The starting design was a 66-residue minibinder against RelE, the toxin of the RelE/RelB toxin-antitoxin system from Pseudomonadota.

Target: MLTTITELPEYIKRADSLLTDFERRAVIDYLAEHPLAGDVMEGTGGIRKLRWGRGSKGKSGGVRVIYYYHDQRIPLYLLTMFGKGERANLSKADRNALSRLVSILVRTALEVNHG

Starting binder: MEEEEENFIKLITEANEAKEKAKRALRELLKEGADIRVVEFTVVFAGLEVRAYILVDDEEKKEARQ

Co-folded model of the target and the binder:
């Protein structure tokens, strides 16, 4: 089956800062195989958080990959990313903003794929 | 709605449309026996960027071989 994944602007900025190109692709490959691996964040309408270990070439410590996945009809959306030591959890305001973003993404994807 | 949000919606719309066209072309190439596992492309609009990936698994390659 064709799995589709889309990196959003904030994710791209964060990934360029936090990951090598190889690690960026490793995240893509992993989520293509395991789209449900991240834990659902309560109160977000299905946004998931995945702990991702970085390679040993640089700093120790992992990142948290924030993404949305519903099913194969809609792209898996990589929303943002932050370092493990940067913060443990998103604030309620952050979660609400991400939920609004997801609503836009889902509506827009269904309109294009409405066939 | 803010102009920034309108630009974002247009970016996502263009990316999704491009992705659907790419999926159609990819399916035809797979039927022809192409050994493609991933297609990656970037869409840029109004200074905003998304990167899209289409990944082929083994089941899709089987279906394309009829």
């Amino acid at each position: 089956m064709l799995t589709t994944i889309t990196e959003l602007p904030e994710y791209i900025k964060r990934a360029d800062s936090l990951l090598t190109d190889f690690e960026r692709r490793a995240v893509i490959d992993y989520l293509a195989e395991h789209p449900l691996a991240g834990d659902v964040m309560e109160g977000t309408g299905g946004i998931r958080k995945l702990r991702w270990g970085r390679g040993s070439k640089g700093k120790s410590g992992g990142v948290r990959v924030i993404y949305y996945y519903h099913d194969q009809r809609i792209p898996l959306y990589l929303l943002t990313m932050f370092g493990k030591g940067e913060r443990a959890n998103l604030s309620k305001a952050d979660r609400n903003a991400l939920s609004r973003l997801v609503s836009i993404l889902v509506r827009t994807a269904l309109e294009v794929n409405h066939g | 709605m803010e102009e920034e949000e309108e630009n974002f919606i247009k970016l996502i719309t263009e990316a999704n449309e491009a992705k659907e066209k790419a999926k159609r072309a990819l399916r035809e190439l797979l039927k022809e026996g192409a050994d493609i596992r991933v297609v990656e492309f970037t869409v840029v609009f109004a200074g905003l960027e998304v990167r899209a990936y289409i990944l082929v698994d083994d089941e899709e390659k089987k279906e394309a071989r009829q």

The binder's second strand paired with a target strand through backbone hydrogen bonds, from binder R51, Y53 and L55 to target E7, I5 and T3, respectively. Its long first helix lay against the target helix spanning R100 to V112, then continued to target L2. All structures and binding effects described here are computed predictions, not experimental findings. Each round altered the baseline, the best design up to that point.

## Round 1: E20->K + L55->F

Binder E20, in the first helix, touched target N113, while L55 rested against target T3, I5, I28 and A32. The modeled complex suggested that the pair left binding about unchanged. K20 hydrogen-bonded to the backbone of target V112, and F55 kept most of leucine's contacts, plausibly an even hydrophobic trade.

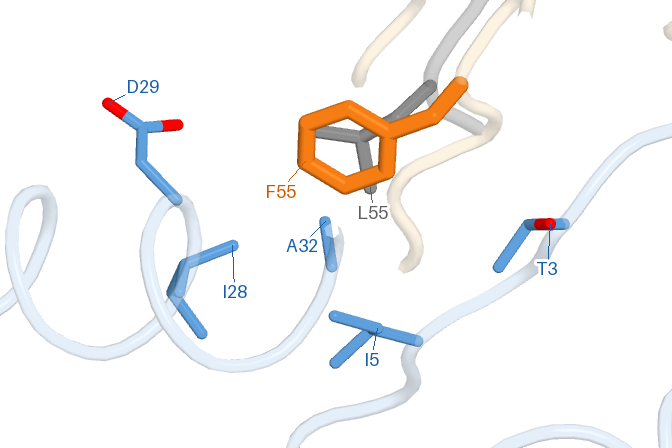
L55->F near target I5, I28 and A32, with the old side chain gray, the new one orange and target residues blue. The close-ups each come from a single predicted structure, whose polar contacts are dashed; some don't hold up in repeat predictions, and the text doesn't count them.

## Round 2: E49->Y + E60->R

Binder E49, on the pairing strand, touched target I12; E60, in the second helix, touched target M1 and L2. Predicted binding stayed put. Y49 still met target I12, but R60 had no stable partner. A new backbone hydrogen bond between binder D57 and target M1 may have compensated.

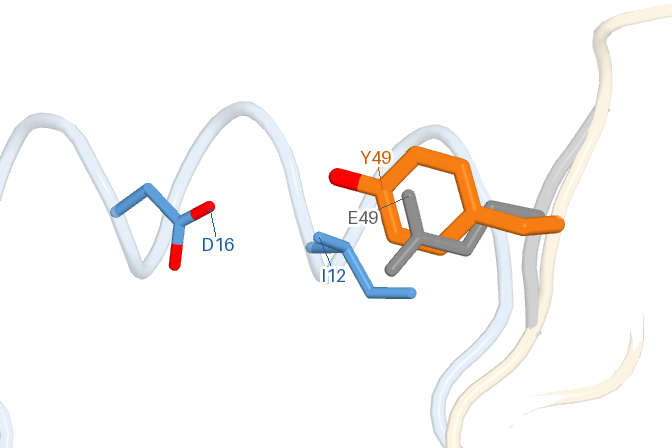
E49->Y beside target I12 and D16.

## Round 3: L26->K

Binder L26, late in the first helix, leaned on target L2. In this model, lysine appeared to leave the binder far worse at binding. K26 only grazed L2, and binder R27 lost its contact there too. A charged group was probably a poor substitute in the nonpolar packing around that leucine.

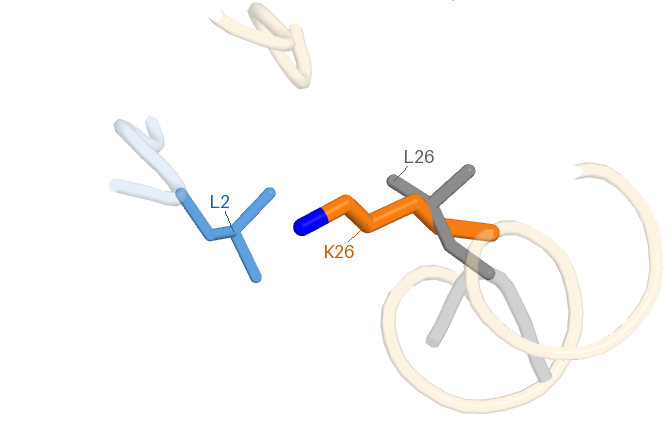
L26->K beside target L2.

## Round 4: L55->F

Binder L55, which touched target T3, I5, I28 and A32, now changed alone. The modeled complex suggested no real difference from the baseline. F55 retained the backbone bond to T3 and packing against I28 and A32, apparently enough to stand in for leucine.

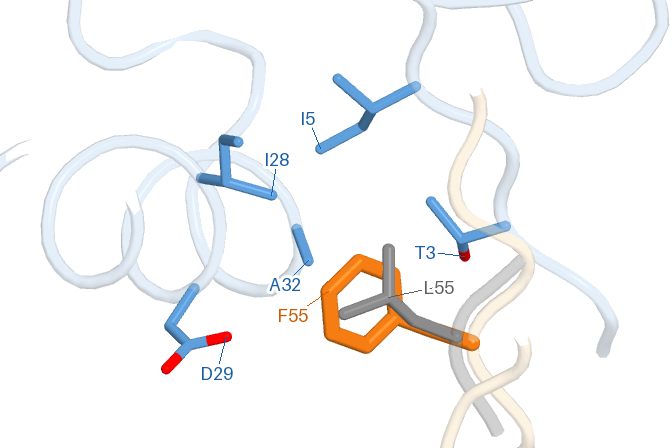
L55->F among target T3, I5, I28 and A32.

## Round 5: R51->N

Binder R51 paired with target E7 and sat near the like-charged target R24. Computed binding held level. N51 kept the backbone bond and added another hydrogen bond to E7. Removing the repulsion brought no net gain, perhaps because the backbone did most of the work here.

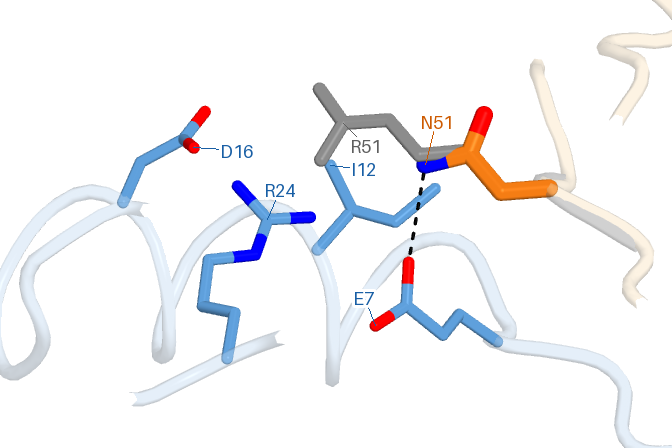
R51->N near target E7 and R24.

## Round 6: F8->R + E59->N

Binder F8, in the first helix, covered target L101, I104 and L105; E59, in the second, had no lasting target contact. In this model, the pair appeared to weaken binding. R8 reached only L101, and N59 remained off the interface. Lost hydrophobic packing was the likely cause, although neither change was tested alone.

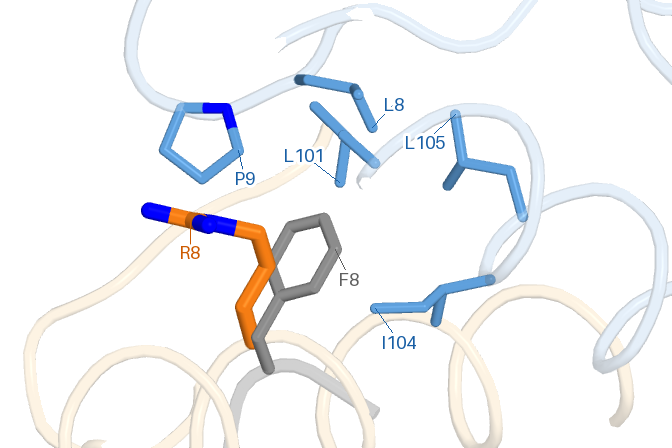
F8->R facing target L101, I104 and L105.

## Round 7: E20->K

Binder E20, lying against target N113, was the only residue changed. The modeled complex suggested binding much like the baseline's. K20 again hydrogen-bonded to the backbone of target V112. Such bonds compete with water, which may explain the lack of benefit.

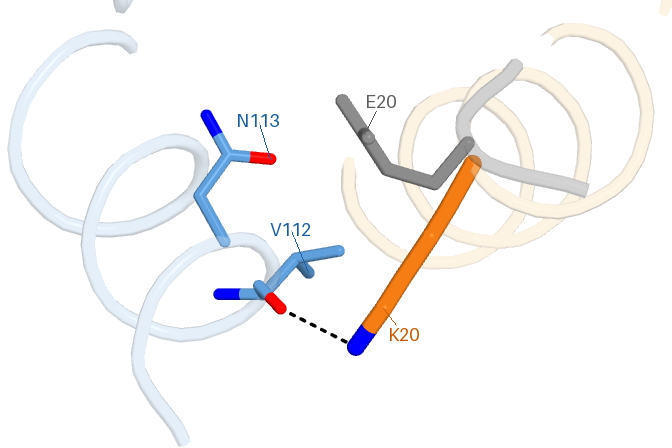
E20->K near target V112 and N113.

## Round 8: L55->W + D57->M

Binder L55 touched target T3, I5, I28 and A32, and loop residue D57 hydrogen-bonded to the backbone of target M1. Predicted binding went down. W55 left I5 and I28 and met target D29, while M57 held M1 through packing and a backbone-to-backbone bond. Tryptophan's bulk, the loss of aspartate, or both could have been responsible.

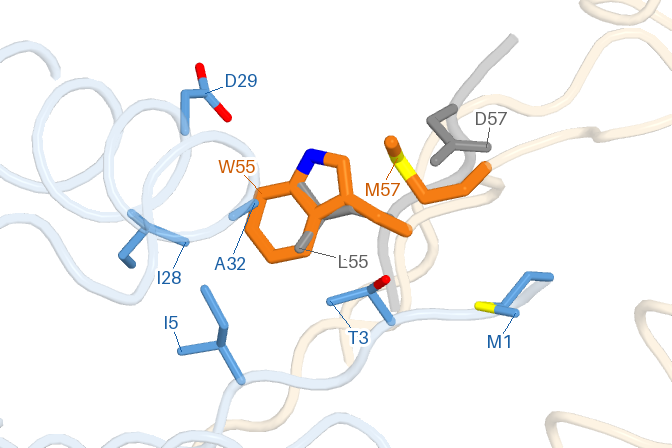
L55->W + D57->M with target M1, T3, I28, D29 and A32.

## Round 9: E49->W + V50->A

On the pairing strand, binder E49 met target I12, and V50 met target T6, L8 and P9. In this model, the binder appeared no better or worse at binding. Both new residues merely brushed the target, but binder L11 picked up target P9, possibly offsetting the loss.

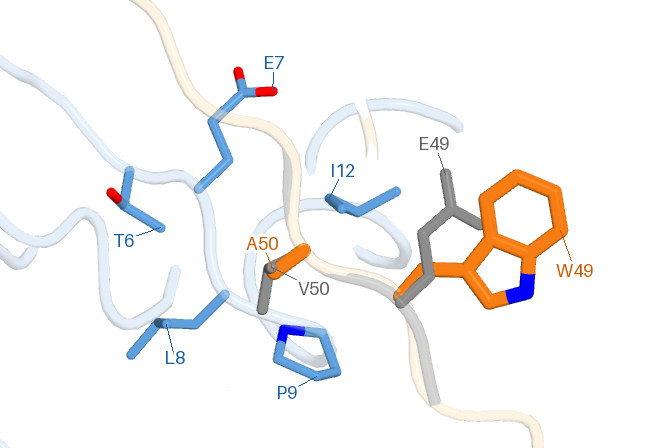
E49->W + V50->A near target T6, L8, P9 and I12.

## Round 10: N16->L

Binder N16, midway along the first helix, hydrogen-bonded to target Y77 and touched target V112. The modeled complex suggested that leucine tightened binding, and this design replaced the starting one as the baseline. L16 nestled among target P75, T108, A109 and V112. Filling this largely nonpolar patch probably outweighed the lost hydrogen bond.

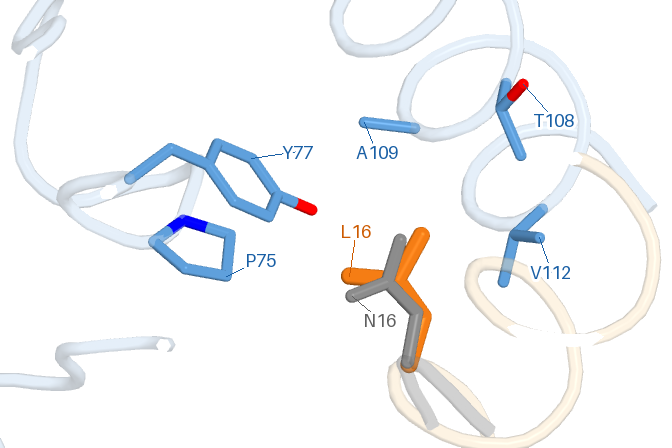
N16->L among target P75, Y77, T108, A109 and V112.

## Round 11: Y53->M

Binder Y53 paired with target I5, hydrogen-bonded to target E7 and touched target I28. Expected binding stayed where it was. M53 gave up E7 but kept the strand pairing and lay against target R25 and I28, suggesting that tyrosine's hydrogen bond was dispensable.

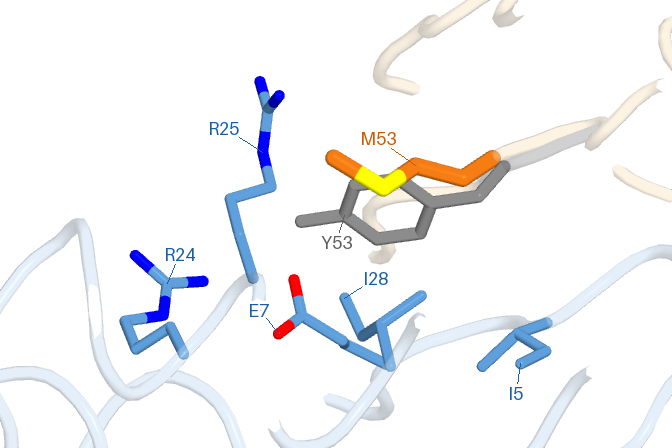
Y53->M near target I5, E7, R25 and I28.

## Round 12: V56->L

Binder V56, at the end of the pairing strand, touched target L2. In this model, leucine appeared to make binding worse. L56 still touched L2, so the contacts did not explain the drop. Valine's greater preference for strands was one possible reason.

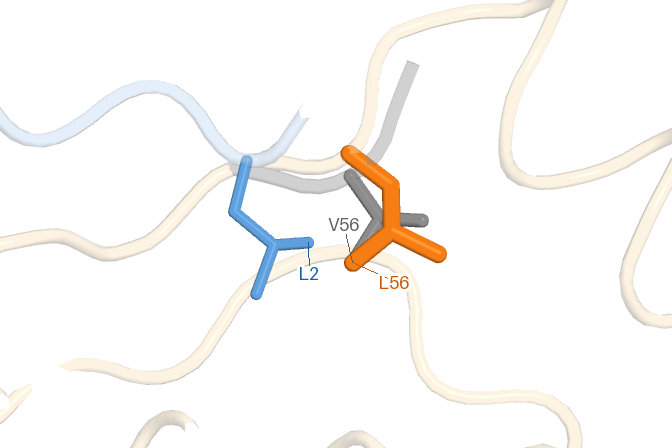
V56->L beside target L2.

## Round 13: A52->T + L55->F

On the pairing strand, binder A52 only skimmed target I5 and T6, while L55 lay against target I5, I28 and A32. The modeled complex suggested tighter binding, and both changes joined the baseline. T52 hydrogen-bonded to target T6, and F55 kept I28 and A32. Threonine suits strands and was the likelier contributor, since L55->F had been neutral on the earlier baseline, but A52->T was never tested alone.

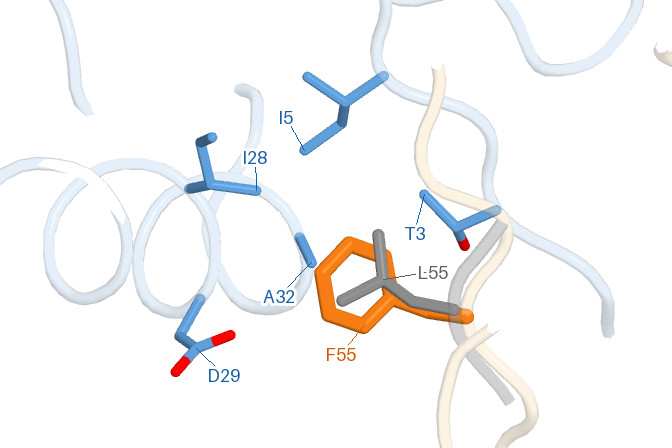
L55->F with target T3, I5, I28 and A32.

## Round 14: E20->K

In the new baseline, binder E20 had no persistent target contact. Predicted binding hardly moved. K20 found the backbone of target V112 again, while binder T13 lost its contact with that valine, so gains and losses may have cancelled.

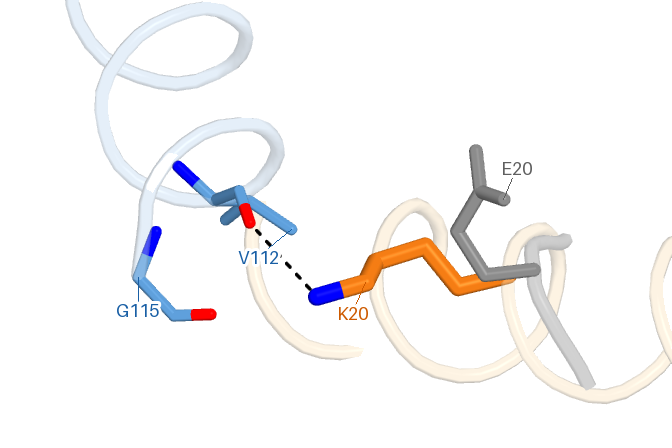
E20->K near target V112 and G115.

## Round 15: E20->K + L48->M

Binder E20 lacked a stable partner, and L48, on the pairing strand, touched target P9. In this model, the pair appeared neither to help nor to hurt binding. K20 made its usual bond to target V112. M48 scarcely reached P9, but binder F8 now touched that proline, perhaps covering for it.

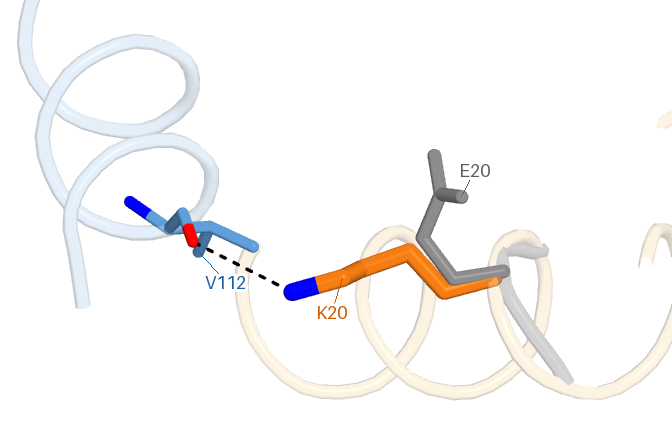
E20->K beside target V112.

## Round 16: K19->T

Binder K19, in the first helix, rested on target T4. The modeled complex suggested that binding was essentially unaltered. The shorter T19 made only glancing contact with T4, implying that this packing contributed little.

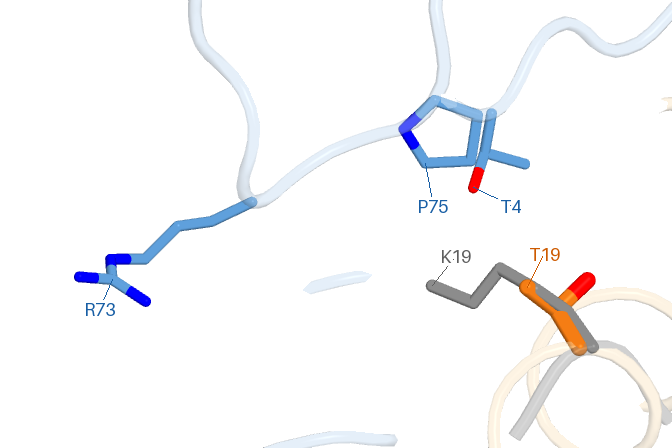
K19->T near target T4, R73 and P75.

## Round 17: L29->A

Binder L29, toward the end of the first helix, made no consistent target contact. Computed binding stayed level. A29 made none either, so the position probably lay outside the interface.

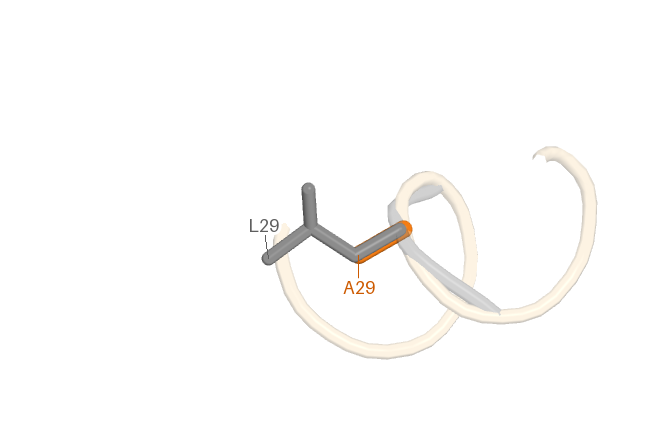
L29->A, with no target residue near enough to draw.

## Round 18: E60->K

Binder E60 hydrogen-bonded to the backbone of target M1 and touched both M1 and L2. In this model, lysine appeared to leave the binder poorer at binding. K60 held neither residue. That loss may have mattered, but arginine had also lost contact in round 2 without a penalty, alongside E49->Y on an earlier baseline, so charge reversal alone did not explain it.

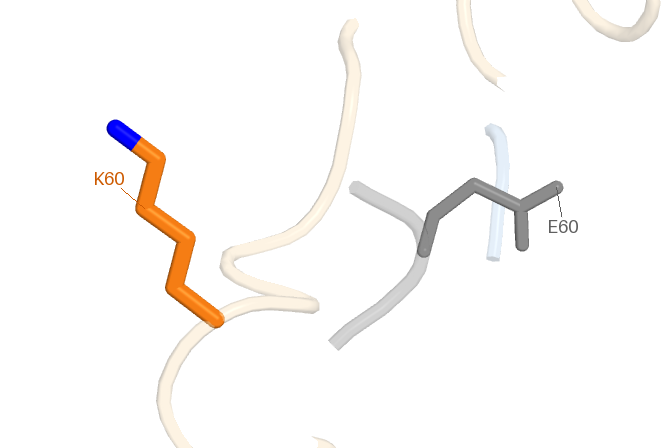
E60->K, with the old binder laid onto the new pose and no target residue near enough to draw.

## The final design and what the target wants

The best design came from round 13 and carried N16->L + A52->T + L55->F. It was predicted to bind better than the start, with a confidently modeled interface.

Final binder: MEEEEENFIKLITEALEAKEKAKRALRELLKEGADIRVVEFTVVFAGLEVRTYIFVDDEEKKEARQ

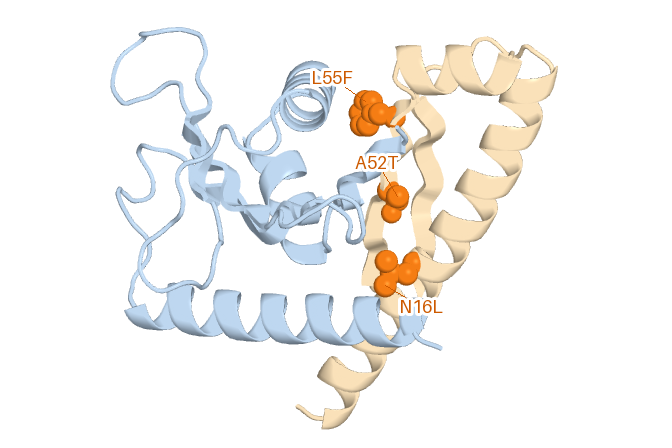
The whole final complex, with the target pale blue, the binder pale orange and the side chains from N16->L + A52->T + L55->F as orange spheres.

The predictions favored a binder strand paired with target T3, I5 and E7 through the backbones of positions 55, 53 and 51. Along it, they favored threonine at 52, facing target T6, at least in combination with phenylalanine at 55. Either leucine or phenylalanine at 55 could cover target I28 and A32.

On the binder's first helix, they favored hydrophobic side chains: leucine at 16 against target P75, T108, A109 and V112, and probably phenylalanine at 8 against target L101, I104 and L105. Around target M1 and L2, they favored keeping binder L26, V56 and E60.

Binder positions 19, 20, 29, 48 to 51 and 53 tolerated the changes tried, without predicted gain. The change most worth avoiding was lysine at 26; leucine at 56 and lysine at 60 also weakened modeled binding. Arginine at 8, tryptophan at 55 and methionine at 57 deserved caution, though each was seen only as part of a pair.